# Replacements in an antibody Fv directed at an Alteromonas FluMu domain protein

The target was the Mu-like prophage FluMu N-terminal domain-containing protein from an unclassified Alteromonas.

Target sequence: MPVIKNSTSKPVRSAGVDFKPGENKFADGALTPAQLAQVNAAPALEIIAVPADEKAALPQKSQESKA

Starting Fv, with heavy (HC) and light (LC) chains each numbered sequentially: VH: QVQLQQSGPEDVKPGASVKISCKASGYSISFEYYYWNWVKQSPGKGLEWLAHIFSGEVTVYNPSLKSRATLTVDKSSSTVYLELRSLTSEDSSVYYCARSRIYIGNDYDVYWGQGTTVTVSS VL: DIVMTQTPSSLPVSLGDQASISCRSSQSLLEFGFPKGLEWYLQKPGQSPKLLIYKVSNRASGVPDRFSGSGSGTDFTLKISRVEAEDLGIYYCFQTFNTPYTFGAGTKLELK

The two are predicted to dock like this:
């Protein structure tokens, strides 16, 4: 479930979507990759969560210490 | 952690094309939520952002490429390709790939390949 | 295109000096919030660039706290509180606010 935070006190429009102040929650698939890229670039918006995208294992913590 | 390995140097003639590869290794790689960027470095102009592909799907090119470039992805090999066509001496540079993620959490970083030297000479 | 103007082009220092590098954007990188698309990179001779700062002021993993970024609107600064030998090289600012993304021309931090 994508969660986008508007850190201002006013609505912000980005990617054709109006984001209310605070956290905005979306159904999986409600934001396209193009919309998510635009939100990622938007100054007032912060991406807090995205759907679990990696069915492959995340890097293990012990592997992080090397490469 | 991720290492990006680029294909070796290219020495070509004007009018030719090159296809540079950038392969991620070190662990299983997802393309979702990642930008794969290409950056050119020439002695007279420093660093120039050329293009990216986001989530293996959304591609944006710098207009300076004049439609001479194509990004493609092979997800099965965790590899992104930059094809440059109709090369001139002005394309002689080092080409880097760099992978970044969307800004989420607090351990953001950008991983760079080692660079690929392209020399275009008569 | 957003032009990123870096000053100075060359910054001679002695080890232990404080260094300050300026980057000015041709358009405001702030619009009703906190800017995200301003980054700083260091490139040492023979190496790929490495990320130092993202989102104006956030240090990347492993970057010493002697590096700090600040700025607003069109004016951004990278400061090094005490220059060490491993800090020498070329510094670039980079904007990802609008495509095409653009780098500053670079600032060479070098010994006097």
């Amino acid at each position: 479930m994508p969660v986008i935070k508007n850190s201002t006190s006013k609505p912000v429009r980005s990617a054709g979507v109006d984001f209310k102040p605070g956290e905005n929650k979306f159904a999986d698939g409600a934001l396209t990759p193009a919309q998510l890229a635009q939100v990622n670039a938007a100054p007032a918006l912060e991406i807090i969560a995205v759907p679990a995208d990696e069915k492959a294992a995340l890097p293990q913590k012990s592997q992080e210490s090397k490469a | 952690q991720v290492q990006l390995q680029q294909s070796g140097p290219e020495d070509v003639k004007p009018g030719a094309s090159v296809k540079i590869s950038c392969k991620a290794s070190g662990y299983s790689i997802s393309f979702e939520y990642y930008y794969w960027n290409w950056v050119k470095q020439s002695p007279g102009k420093g660093l120039e952002w050329l293009a990216h592909i986001f989530s293996g799907e959304v591609t944006v090119y710098n207009p300076s490429l004049k439609s001479r470039a194509t990004l493609t992805v092979d997800k099965s090999s965790s590899t992104v390709y930059l094809e440059l066509r109709s090369l001139t001496s002005e394309d002689s540079s080092v080409y880097y790939c760099a992978r970044s993620r969307i800004y989420i959490g607090n351990d953001y970083d950008v991983y760079w390949g080692q660079g690929t030297t392209v020399t275009v000479s008569s | 295109d957003i032009v990123m103007t870096q000053t100075p082009s060359s910054l001679p220092v002695s080890l232990g000096d404080q260094a300050s590098i300026s980057c000015r954007s041709s358009q405001s990188l702030l619009e009703f919030g906190f800017p995200k698309g301003l980054e700083w990179y260091l490139q040492k001779p023979g190496q790929s660039p490495k990320l130092l700062i993202y989102k104006v002021s956030n240090r990347a993993s492993g970057v010493p706290d002697r590096f700090s970024g600040s700025g607003s609107g069109t004016d951004f600064t990278l400061k090094i509180s005490r220059v060490e030998a491993e800090d020498l090289g070329i510094y670039y600012c980079f904007q990802t606010f609008n495509t095409p993304y653009t780098f500053g021309a670079g600032t060479k931090l070098e010994l006097k």

All structures and effects on binding were computed predictions, presumably reasonable guesses, and none was measured.

## Step 1: HC Y35M + HC V58W + HC Y103H + LC E31W

These replacements left the Fv a far weaker predicted binder than the starting design, which remained the running best. Originally, HC Y35 and the HC Y103 backbone had hydrogen-bonded to target N40, HC V58 had rested on target P33 and A34, and LC E31 had grazed target P43 and A44. The variant could not be placed reliably, so its contacts were unknown.

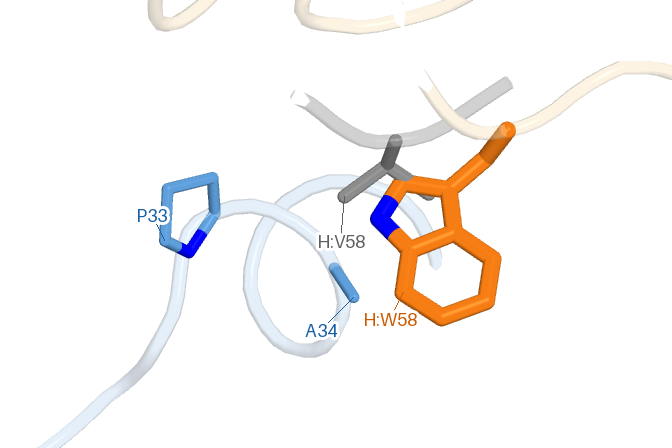
HC V58W beside target P33 and A34, with the old side chain gray, the new one orange and target residues blue. Here and below, any dashes link polar atoms that lie close in one sampled model; only those that persist from model to model count as bonds in the text.

## Step 2: HC E32Y + LC K36L

Introducing this pair gave a decline in predicted binding, and it was discarded. HC Y32 removed a negative charge near target D53 and reached target P33 in a shifted pose. However, LC K36 had hydrogen-bonded to the backbone of target V39, N40, A42 and L45, whereas leucine merely lay against target P43. Lysine can donate hydrogen bonds to carbonyls exposed at a helix end, and losing these probably outweighed any gain.

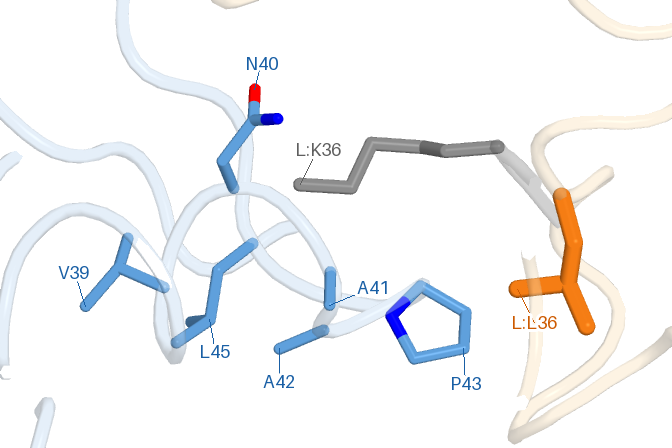
LC K36L with target V39, N40, A42, P43 and L45.

## Step 3: HC S55D + LC F32Y

Under these replacements, modelled affinity moved upward, and the variant became the running best. Marginal contacts became firmer: HC D55 settled against target P33, and LC Y32 against target V12 and A44. Nearby, LC F34 gained target T8, P43 and A44, although LC K36 lost its bond to target V39. Broader packing plausibly explained the gain, but neither replacement was tested alone.

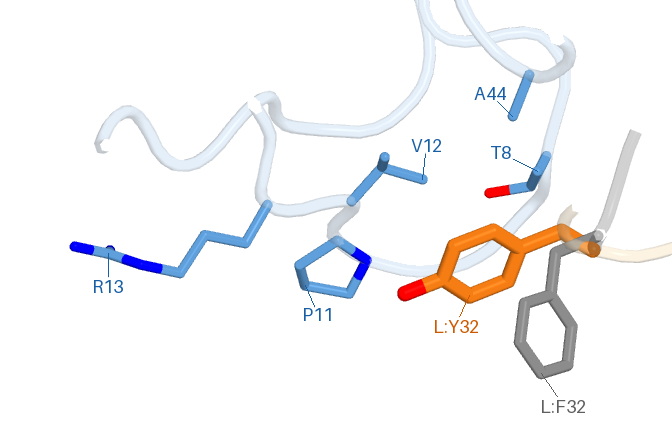
LC F32Y with target T8, V12 and A44.

## Step 4: HC V58I + LC E31L

For this pair, the predicted consequence was that binding worsened greatly, and neither replacement was kept. HC V58 had contacted target P33 and A34, and LC E31 had lain against target P43. No dependable pose emerged to show whether the larger isoleucine or the loss of the carboxylate was responsible.

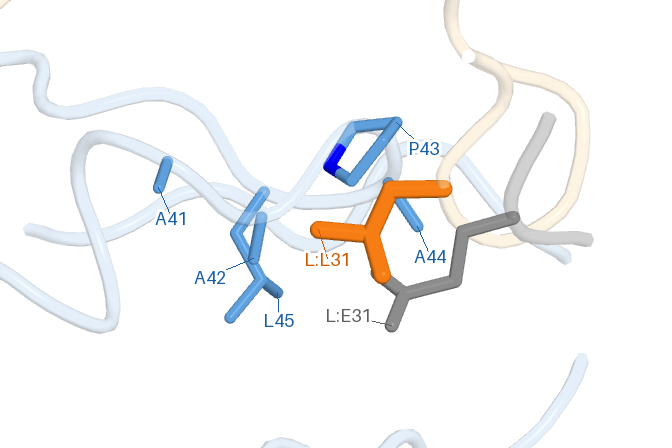
LC E31L laid onto the earlier design's pose, near target A42, P43 and A44.

## Step 5: HC I29T + HC Y35F + HC D107G + LC N98Q

This set left the Fv a stronger predicted binder and was carried forward. Only HC Y35 had made steady contact, and without its hydroxyl it gave up the hydrogen bond to target N40. The pose shifted, bringing HC S28 and HC Y34 into hydrogen bonds with target D53, while the HC Y103 backbone released target N40. The benefit may have been indirect, through loop conformation, and could not be assigned to one replacement.

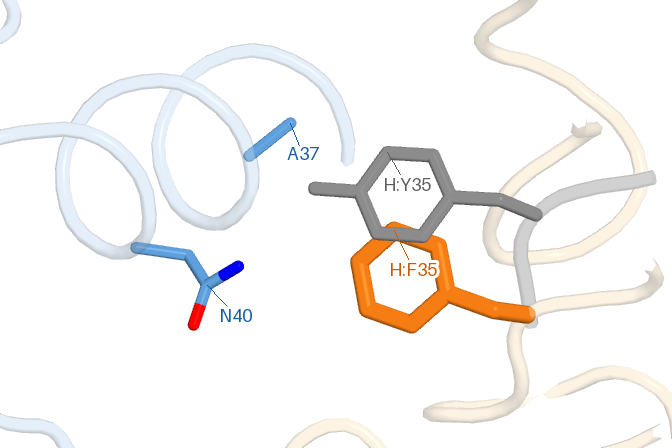
HC Y35F with target A37 and N40.

## Step 6: HC D55S + HC G107Y + HC D109F + LC Y101R

Introducing these replacements produced a large decline in computed binding, so the running best stood. Serine at HC 55 still touched target P33, and the other positions had no steady contact before or after. Despite some gains elsewhere, HC I102 lost target L36, and HC Y103 lost target I48 and A49. The new side chains may have disturbed the third HC binding loop.

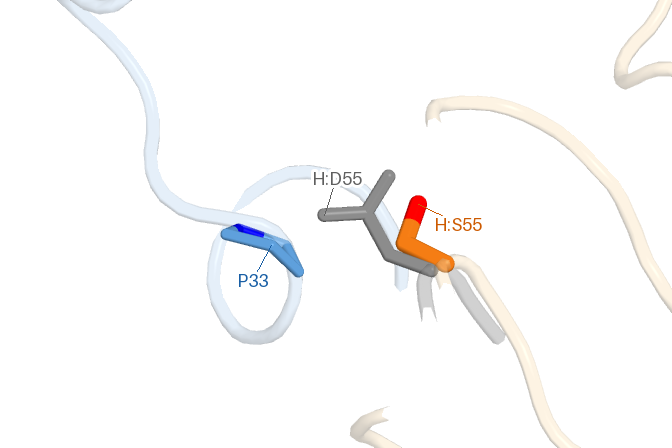
HC D55S beside target P33.

## Step 7: HC Y27N + HC S30M + HC Y34F + HC F54V

Under this combination, predicted affinity fell sharply, and it was set aside. HC Y27 and HC S30 had been peripheral. Phenylalanine at HC 34 lacked the hydroxyl suited to bonding with target D53, and valine at HC 54 offered less surface than the ring that had covered target P33 and L36. Either loss could have mattered, but the variant had no trustworthy pose.

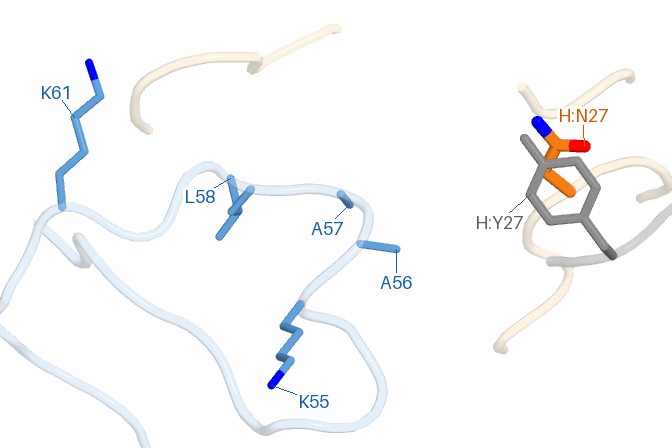
HC Y27N near target K55, A56, A57 and L58.

## Step 8: HC Y33K + HC Y34F + HC I102T + HC Y103D

The modelled consequence of these replacements was far worse binding, and the running best was retained. HC Y33, I102 and Y103 had together covered a largely nonpolar surface including target L36 and I47 through P51, while HC Y34 had bonded to target D53. Charged or polar groups probably suited that surface poorly, although no reliable complex was obtained.

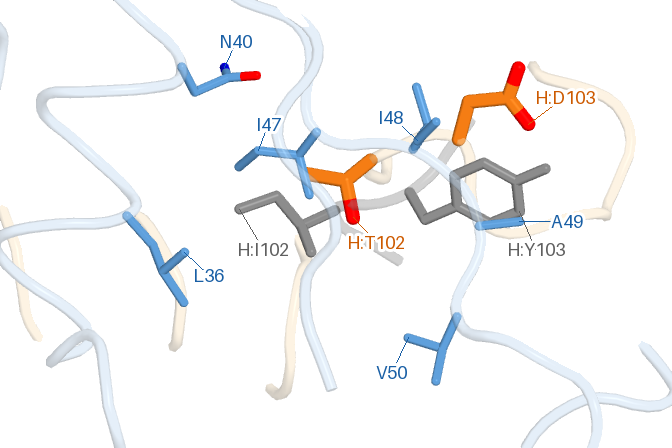
HC I102T + HC Y103D with target L36, N40 and I47 through V50.

## Step 9: HC N106D + HC V110D

This pair left the Fv a weaker predicted binder and was dropped. Neither position touched the target steadily before or after, so the contacts did not explain the result.

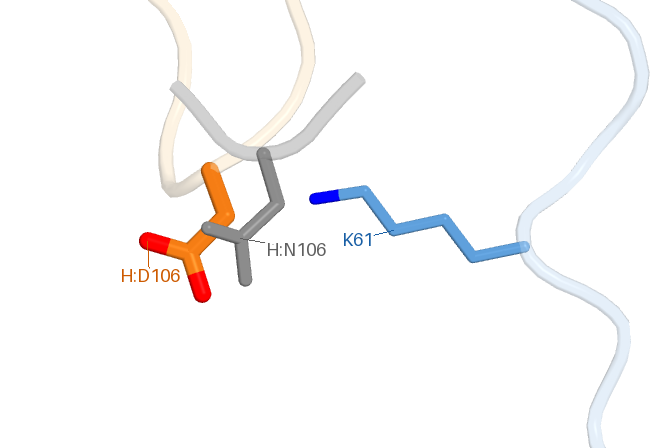
HC N106D near target K61, with the old binder laid onto the new pose.

## Step 10: HC Y34T + HC F54K + HC Y103L + LC Y32K

Introducing this set brought a steep decline in expected binding, and it was not adopted. Each replacement removed an aromatic ring from the interface: HC Y34 from target D53, HC F54 from target P33 and L36, HC Y103 from target I48 through V50, and LC Y32 from target T8, P43 and A44. Lost packing was a likely cause, though the new pose was too uncertain to interpret.

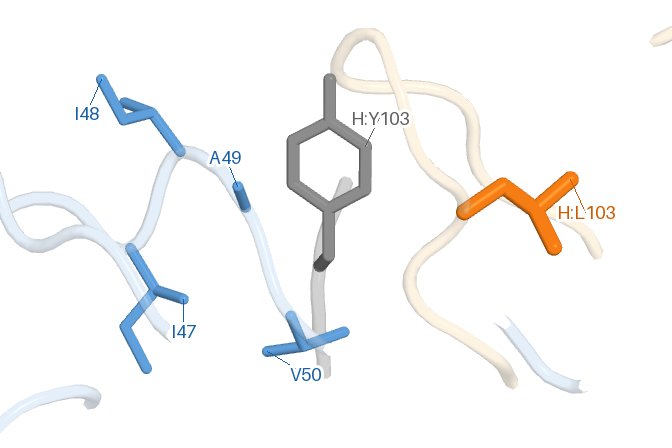
HC Y103L laid onto the earlier design's pose, beside target I47 through V50.

## Step 11: HC N106D + LC P35V

Under this pair, computed affinity rose, giving a new running best. HC D106 made no steady contact and LC V35 only brushed target P43, but the pose moved. HC Y33 regained a hydrogen bond to the target P51 backbone, and HC F35 and F54 closed onto target A37, while HC S28 and Y34 released target D53.

Removing proline may have let the loop carrying LC K36 settle differently. Because HC N106D also appeared in step 9, the opposite outcomes pointed to its partners, leaving its own contribution unresolved.

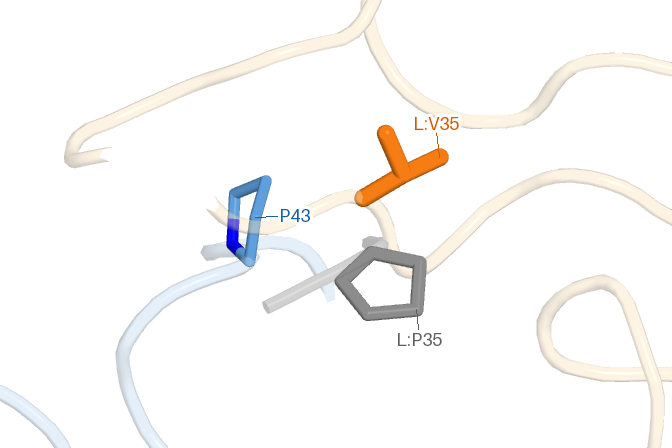
LC P35V beside target P43, with the old binder laid onto the new pose.

## Step 12: HC E32N + LC F34L

With these replacements, predicted binding roughly held, and the running best was unchanged. HC N32 exchanged a like-charge approach to target D53 for a hydrogen bond. Leucine at LC 34 kept target P43 and A44 but lacked the ring's reach to target S7 and T8. A gain and a loss may have cancelled, or both may have been small.

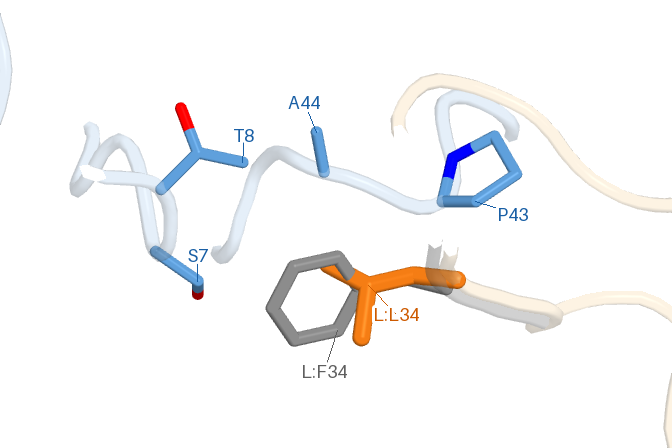
LC F34L with target S7, T8, P43 and A44.

## Step 13: HC T29I + HC D55S + HC Y103R + LC Y32F

This combination left the Fv a weaker binder in the prediction and was rejected. HC 29 stayed out of contact, HC S55 kept target P33, and LC F32 traded target V12 for T8 and P43. In the shifted pose, HC R103 lay on target I48 and A49 without the earlier backbone bond to target N40. HC Y33 also lost its bond to target P51, HC I102 lost target V50, and HC I104 lost target I47, suggesting a loosened central interface.

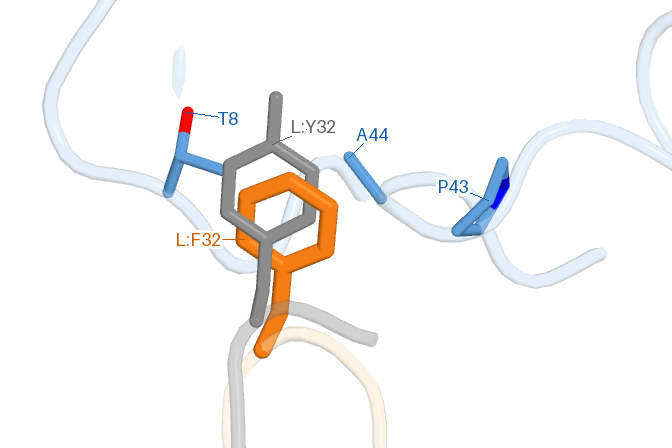
LC Y32F with target T8, P43 and A44, the old binder laid onto the new pose.

## Step 14: HC Y33D + LC Y32F

Introducing this pair lowered modelled binding, and it was not retained. LC F32 preserved contact with target V12 and A44 and added target T8. By contrast, HC Y33 had covered target L36, V50 and P51 and bonded to the P51 backbone, whereas aspartate scarcely reached target L36 in an altered pose. The short, charged side chain on a nonpolar patch was therefore the likelier cause.

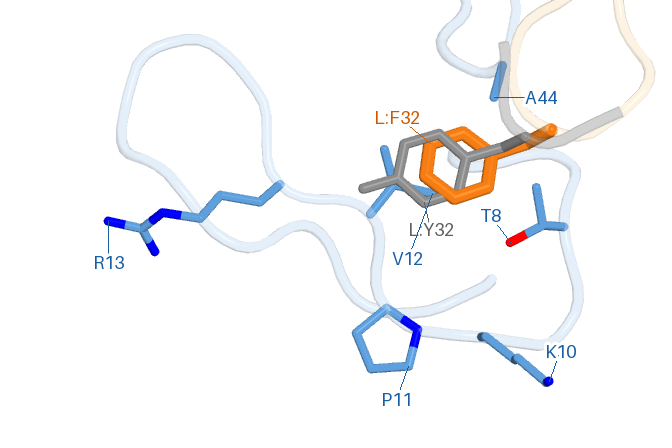
LC Y32F with target T8, V12 and A44.

## Step 15: HC S30E + HC F35L

Under these replacements, expected affinity moved downward, and the running best stood. HC 30 remained marginal, grazing target A56 instead of D53. Leucine at HC 35 lost the ring's contact with target A37, which may have accounted for the decline. A new salt bridge between HC R101 and target D53 was evidently insufficient compensation.

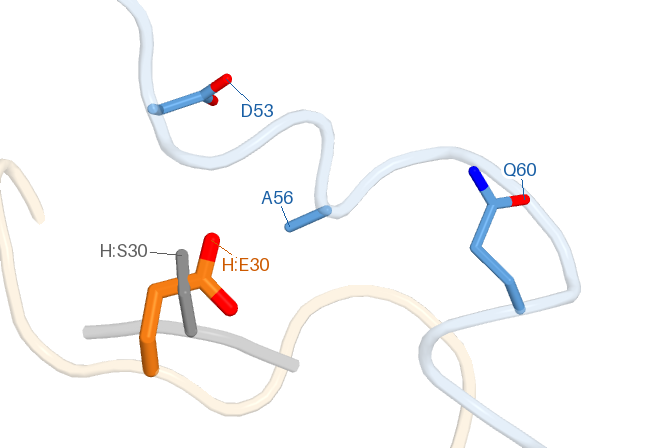
HC S30E near target D53, A56 and Q60.

## Step 16: HC T29I + HC Y103R

The computed consequence of this pair was that binding worsened, and it was discarded. HC 29 again made no steady contact, and arginine kept the backbone hydrogen bond to target N40. However, HC I102 lost target V50 and HC I104 lost target A49. Step 13 had shared both replacements and also eroded these isoleucine contacts, suggesting that one or both unsettled the loop.

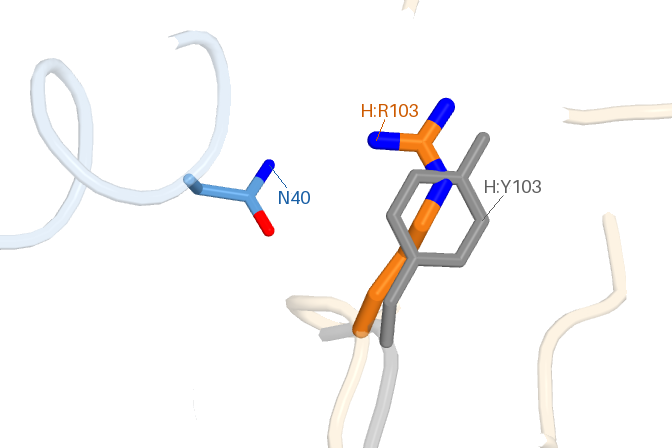
HC Y103R beside target N40.

## The resulting design

The overall best arose in step 11 and was predicted to bind far better than the start, with a confidently modelled interface. It carried HC I29T + Y35F + S55D + N106D + D107G and LC F32Y + P35V + N98Q.

Final sequence: VH: QVQLQQSGPEDVKPGASVKISCKASGYSTSFEYYFWNWVKQSPGKGLEWLAHIFDGEVTVYNPSLKSRATLTVDKSSSTVYLELRSLTSEDSSVYYCARSRIYIGDGYDVYWGQGTTVTVSS VL: DIVMTQTPSSLPVSLGDQASISCRSSQSLLEYGFVKGLEWYLQKPGQSPKLLIYKVSNRASGVPDRFSGSGSGTDFTLKISRVEAEDLGIYYCFQTFQTPYTFGAGTKLELK

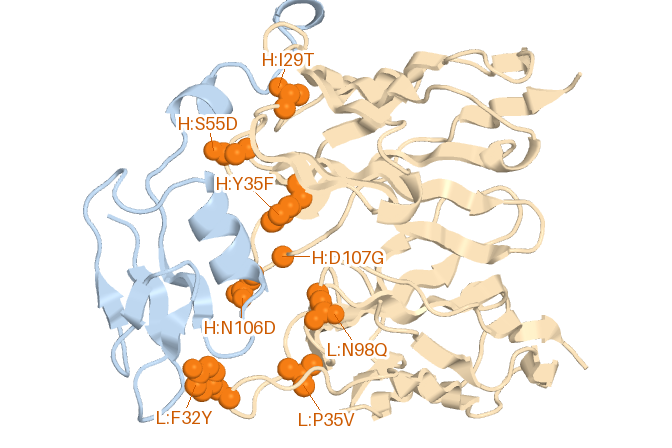
The whole final complex, with the target pale blue, the binder pale orange and side chains differing from the start as orange spheres.

## What the predictions favored

The predictions favored nonpolar coverage of the target's helix and neighbouring strand. HC I102 and I104 supplied branched aliphatic side chains against target I47 through V50, and HC Y33 combined ring packing on target L36 and V50 with a bond to the target P51 backbone. Rings at HC 35 and 54 met target A37, while HC F54, D55, E57 and V58 surrounded target P33. Tyrosine at HC 103, whose backbone bonded to target N40, was present in every improved design.

On the LC, the preferred arrangement was lysine at 36, bonding to the backbone of target V39, N40, A42 and L45. Around it, LC E31 and the aromatic LC Y32, F34 and F97 enclosed target P43 and A44.

Designs fared worse when they removed that lysine, put charge at HC 33, or lost the rings at HC 35, 54 or 103, and also when HC V58 and LC E31 were changed together. Extra bonds to target D53 were no dependable route to improvement. Because every step combined replacements, these preferences remained inferences about individual positions.